The starting design is a nanobody that sits against a rhodanese domain-containing protein from a Gammaproteobacteria bacterium, mainly through CDR2 and CDR3. All structures and binding effects here are computed, not measured.

Target: MNFSRISVLEARLLLETSGGERAQIADIRDELAYNDAHIENAVNVNNNNLQDFIDNADVEAPVLIYCYHGNLSQGAAAFLAEQGFKHAYSLDGGYEAWKNF

Starting design: EVQLVESGGGVVQPGGSLRLSCAASGFTYPISAMYWYRQAAGIERELIANIFNDGLTLYVDSVKGRFTISRDNSENTMYLQMNSLRAEDTGLYYCAAREQSSSVIYYYWGQGTLVTVSS

Predicted starting complex, target first:
Amino acid sequence: MNFSRISVLEARLLLETSGGERAQIADIRDELAYNDAHIENAVNVNNNNLQDFIDNADVEAPVLIYCYHGNLSQGAAAFLAEQGFKHAYSLDGGYEAWKNF
Amino acid sequence: EVQLVESGGGVVQPGGSLRLSCAASGFTYPISAMYWYRQAAGIERELIANIFNDGLTLYVDSVKGRFTISRDNSENTMYLQMNSLRAEDTGLYYCAAREQSSSVIYYYWGQGTLVTVSS
Repeated sequence: MNFSRISVLEARLLLETSGGERAQIADIRDELAYNDAHIENAVNVNNNNLQDFIDNADVEAPVLIYCYHGNLSQGAAAFLAEQGFKHAYSLDGGYEAWKNF
Repeated sequence: EVQLVESGGGVVQPGGSLRLSCAASGFTYPISAMYWYRQAAGIERELIANIFNDGLTLYVDSVKGRFTISRDNSENTMYLQMNSLRAEDTGLYYCAAREQSSSVIYYYWGQGTLVTVSS
């Protein structure tokens, strides 16, 4: 395991305590879901822009990855950790849990 | 048997310092995060700080700059250095830990250690 699962409460603290400036948020849901609603400052990441996301990221800063329910984002978080991200987190419960907090 | 044992609580005057410890043992899977919570009388237990296994630390605003969480690299022991204590820091302080594998998540609590800040 080279990533961590993170609860909604922990994710909200992460975004608040990192000042938003250091935390990087990747929404891996489809574009329609992202456009409808997403975590503030999240970037919609897909196969077409994944490399650009990585190239412009700070691997020393936290990255929060979320999907609909927290399953697919675990694989994505593991992949980003392999790319050198030191603090890769998958949001348990995904956007569904976030919006209902 | 999983155990979390807190120590270091006590009575101090405002402006004083305390160092809390939490020793964890008996886990089967890696501890992915450890936490300090506190509970004042009549209030729900609140998270005040945590540390992930990758070393990232998080603090709520009310303790930021005054409290420091740390973890022994070779042991499952966590510390909370509390400086510049205030009356509102009074409460029961709990250690918690998250045991995690790819398929299993367990959350464990210690018994708590009492911190009283009084003039």

Numbering runs sequentially along each chain, without an antibody scheme. The binder's Y35, N50 and R98 converge on E10, in a target helix. From CDR2, F52, D54 and L56 gather around the target's strand residue Y89, while L58 meets its L14. In CDR3, R98, Q100 and I105 lie against the target's R5.

What does I105W do to the CDR3 isoleucine resting on the target's R5?

The mutant is predicted to bind worse than the start and is set aside. It has no reliable pose, so it is only an inference that tryptophan is too bulky here.

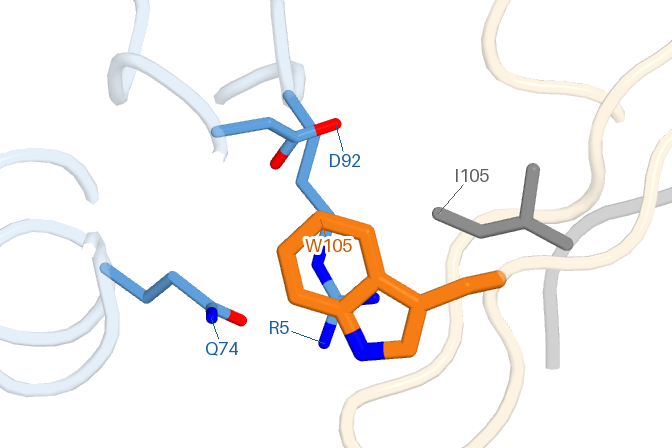
I105W is shown near target R5, Q74 and D92, with the old side chain gray, the new one orange and target residues blue. Here and below, any dashes link polar atoms that lie close in one sampled model; some don't hold up in repeat predictions, and the text doesn't count them.

S102 in CDR3 only grazes the target's M1 and R5. What follows from S102G?

Predicted binding hardly changes, and the start remains the best design so far. Glycine makes no lasting contact, although the binder's F52 now reaches target S4, and its S103 gains a backbone hydrogen bond with target R5. The serine side chain at 102 seems dispensable.

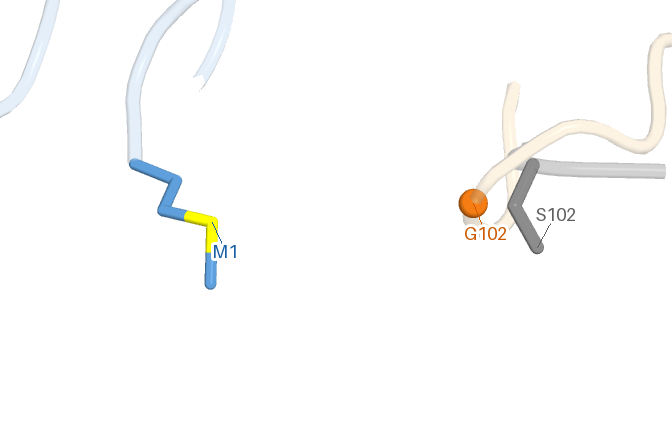
S102G is shown with the target's M1.

How does L56I fare, given that this CDR2 leucine lies against the target's P62 and Y89?

It is predicted to bind better and is carried forward. Isoleucine keeps Y89 and trades P62 for the target's H87. Branching closer to the backbone may fit this patch more neatly while keeping it hydrophobic.

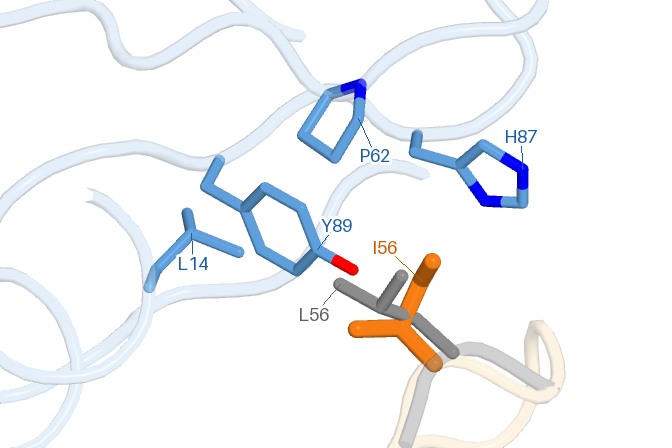
L56I appears among the target's L14, P62, H87 and Y89.

R98 in CDR3 hydrogen-bonds to the backbone of target R5 and forms a salt bridge with E10. What does R98K bring?

Predicted binding improves, so R98K joins L56I. Lysine makes both interactions, and the binder's framework residue V60 picks up a contact with target L13. A slimmer cation may sit more easily beside the positive R5, though the contacts at 98 do not explain the gain.

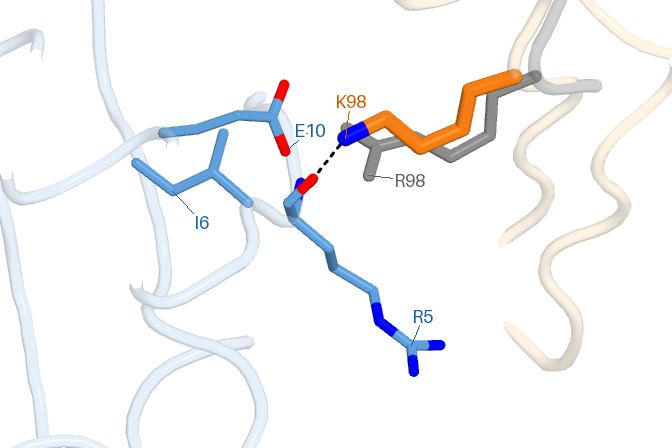
R98K is drawn with the target's R5, I6 and E10.

In the best design so far, I56 leans on the target's H87. What happens with I56W?

The mutant is predicted to bind about as well, and isoleucine stays. Tryptophan keeps H87 and extends to the target's L14 and P62, so touching more surface does not by itself bring a benefit.

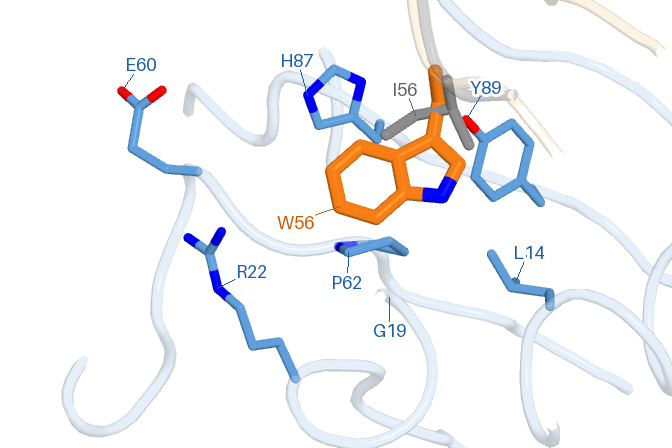
I56W is shown with target residues including L14, P62, H87 and Y89.

D54 in CDR2 rests on the target's H87 and hydrogen-bonds to both H87 and Y89. What is the effect of D54T?

Binding is predicted to be far worse, and aspartate is retained. The mutant cannot be placed with confidence. Neutral, branched threonine probably cannot replace a carboxylate that accepts hydrogen bonds from both partners.

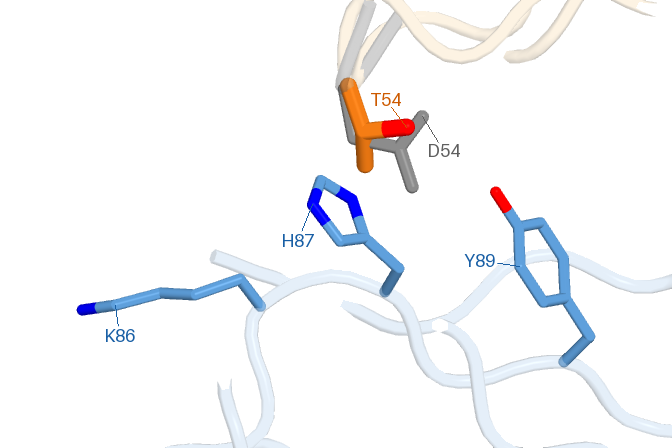
D54T is laid onto the earlier design's pose, beside target K86, H87 and Y89.

What comes of S32N, at a CDR1 serine that just brushes the target's S4?

This mutant is predicted to bind far better, and the best design so far now carries S32N, L56I and R98K. Asparagine lies against S4 and hydrogen-bonds to it, while the binder's V60 loses target L13. The longer amide side chain likely spans a gap to this strand that serine could not.

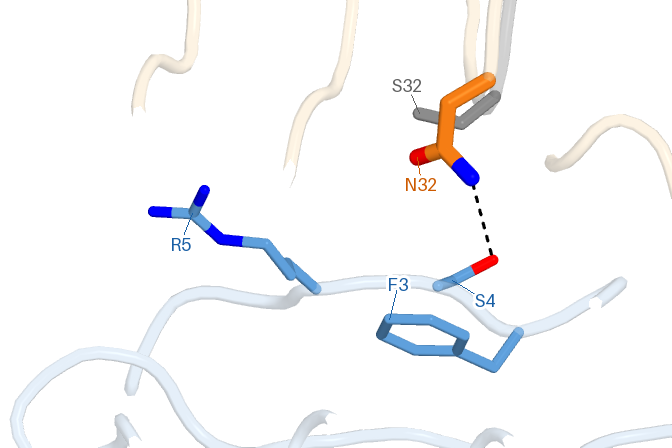
S32N appears with the target's F3, S4 and R5.

S103 in CDR3 makes only glancing contact with the target's R5. How does S103R compare?

The prediction is essentially level, so serine stays. Arginine also just skims R5, suggesting that the added positive charge can keep clear of the target's own.

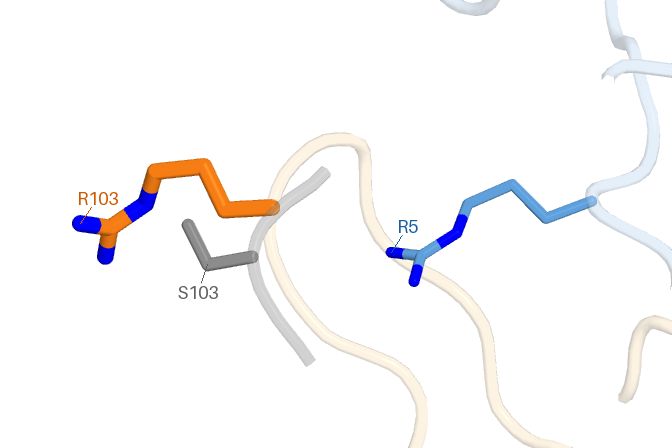
S103R is drawn beside the target's R5.

With N32 in place, the binder's D54 still hydrogen-bonds to target H87 and Y89. What does D54T do in this setting?

It is predicted to bind worse and is dropped. Threonine keeps a hydrogen bond to H87 but loses the packing there and the bond to Y89, which probably accounts for the decline. The penalty is milder than before, perhaps because N32 helps hold the binder in position.

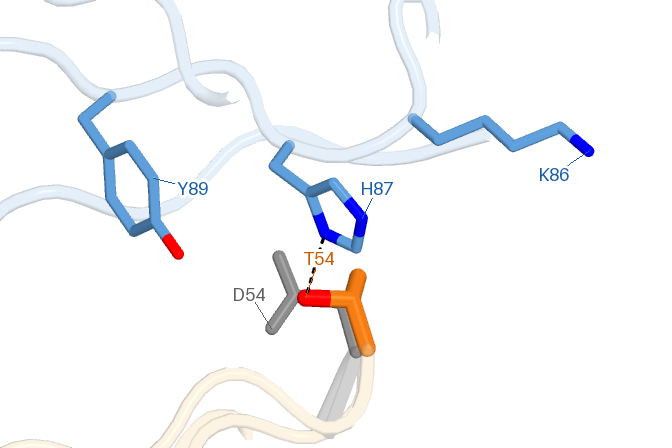
D54T is shown with the target's K86, H87 and Y89.

L58 in CDR2 lies along the target helix at E10, L13 and L14. What does L58W change?

Predicted binding becomes far worse, and leucine is kept. No dependable pose emerges, but a large, rigid indole plausibly cannot fit against the helix as leucine does.

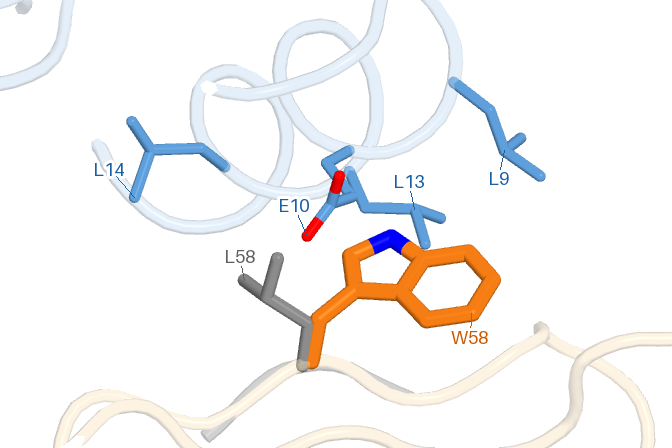
L58W is overlaid on the earlier design's pose, with target L9, E10, L13 and L14.

What about L58H, at the same leucine facing target E10, L13 and L14?

This mutant is also predicted to bind far worse and is discarded, again without a trustworthy pose. Histidine is smaller and more polar than tryptophan, so the pair suggests a need for leucine's aliphatic character and shape, beyond any limit on size.

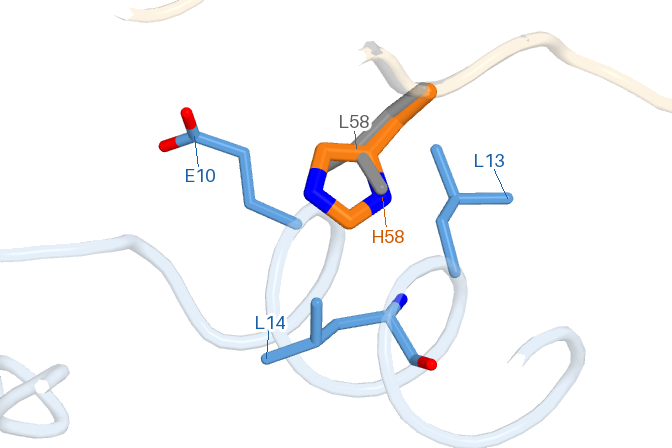
L58H is laid onto the earlier design's pose, near target E10, L13 and L14.

K98 in CDR3 now holds the target through a hydrogen bond to the R5 backbone. Where does K98F lead?

It leads to far worse predicted binding, and lysine remains. The mutant's placement is uncertain. Phenylalanine offers neither a side-chain hydrogen bond nor a positive charge near target E10, and those features, shared by lysine and arginine, probably matter here.

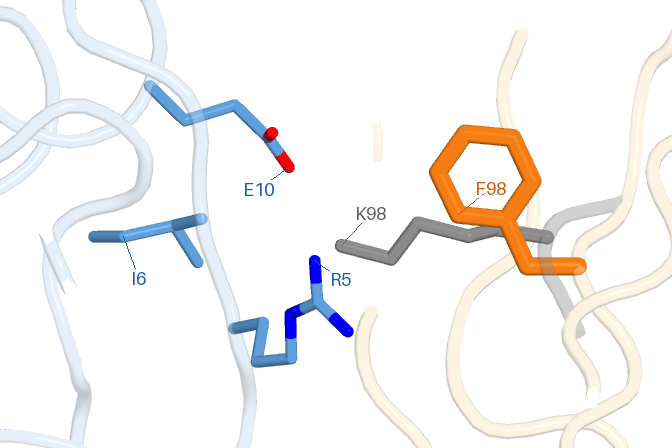
K98F is overlaid on the earlier design's pose, with target R5, I6 and E10.

S101 in CDR3 has no consistent contact with the target. What results from S101W?

The mutant is predicted to bind much the same and is not adopted. Tryptophan finds no steady partner either, although the binder's S103 gains a hydrogen bond to target Q74. Position 101 probably lies outside the working interface.

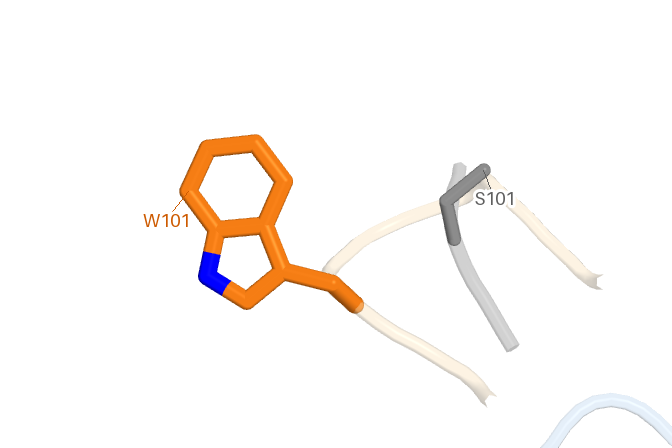
S101W is shown with the old binder laid onto the new pose and no target residue close enough to draw.

How does D54N turn out, at the CDR2 aspartate that hydrogen-bonds to target H87 and Y89?

It is predicted to bind far worse, with no reliable pose, so D54 stays. Asparagine has nearly the same shape but removes the charge and swaps an acceptor for a donor. Together with the threonine mutants, this points to the carboxylate itself as the likely requirement.

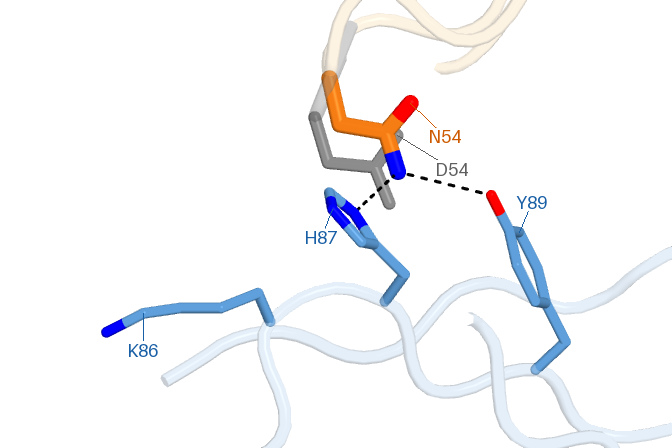
D54N appears with the target's K86, H87 and Y89.

I56 in CDR2 still rests against the target's H87. What does I56Y do?

Far worse binding is predicted, and isoleucine is retained. Tyrosine touches target L14, P62 and H87, and the binder's V60 regains target L13. Tryptophan at 56 touched the same residues without penalty before S32N was added, so neither contacts nor bulk alone explains the loss.

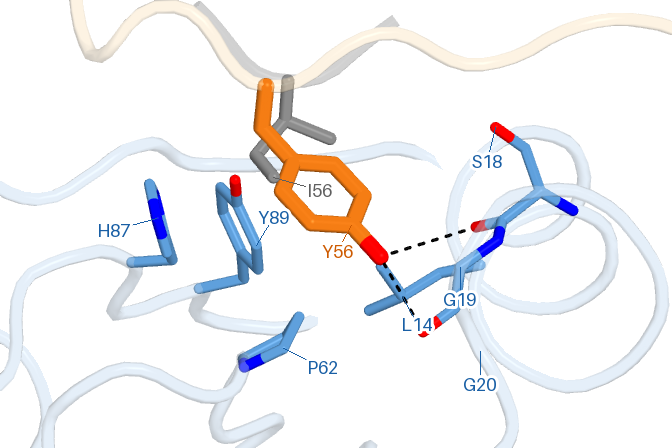
I56Y is drawn with target residues including L14, P62, H87 and Y89.

F52 in CDR2 nestles among the target's S4, I6, E10 and Y89. What follows from F52Y?

The mutant is predicted to bind far worse and is not kept. Its pose is unresolved, but the only addition is a hydroxyl, which may lack room or a hydrogen-bonding partner in this enclosed spot.

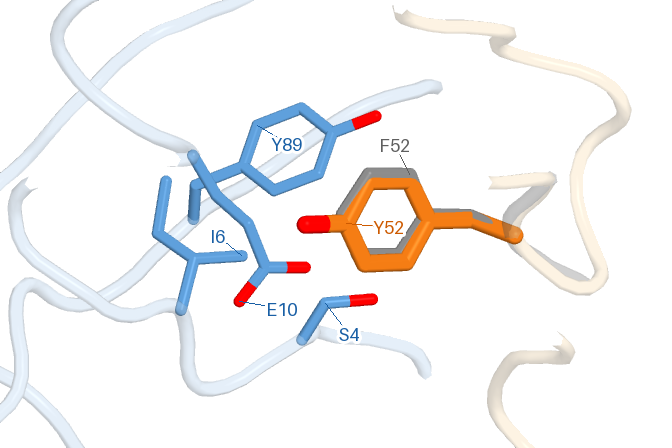
F52Y is laid onto the earlier design's pose, among target S4, I6, E10 and Y89.

The best design overall combines S32N, L56I and R98K. It is predicted to bind far better than the start, with a confidently modelled interface.

Final design: EVQLVESGGGVVQPGGSLRLSCAASGFTYPINAMYWYRQAAGIERELIANIFNDGITLYVDSVKGRFTISRDNSENTMYLQMNSLRAEDTGLYYCAAKEQSSSVIYYYWGQGTLVTVSS

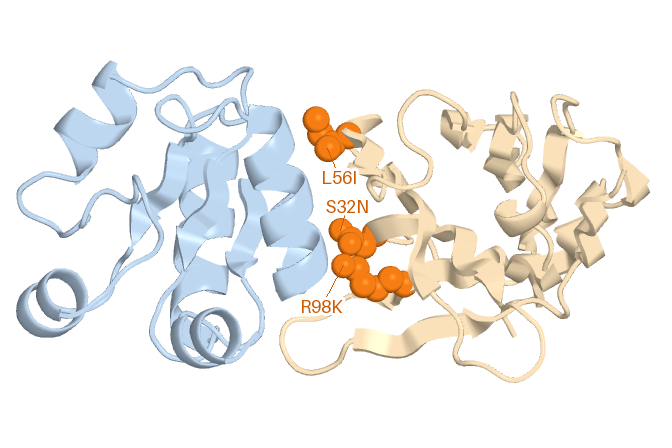
The whole final complex shows the target in pale blue and the binder in pale orange, with side chains that differ from the start as orange spheres.

Against this target, the predictions favor a closely fitted hydrophobic center flanked by specific hydrogen bonds. The center takes phenylalanine at binder position 52, leucine at 58 against the target helix, and isoleucine at 56 beside target H87. On one flank, the binder's D54 offers a carboxylate to target H87 and Y89. On the other, asparagine at 32 reaches target S4, and lysine at 98 donates to the R5 backbone. The binder's Y35 and N50 bond to target E10, and its Q100 to the backbone of F3 and R5, though no edit tests these positions.

The predictions disfavor removing the charge at 54, adding a hydroxyl at 52, and placing aromatic rings at 58, 98 or 105. At 56, tyrosine is costly and tryptophan brings no gain. The edits tried at 101 to 103 make little difference. Predicted binding benefits most from modest changes that keep the existing chemistry while refining fit or reaching a nearby hydrogen-bond partner.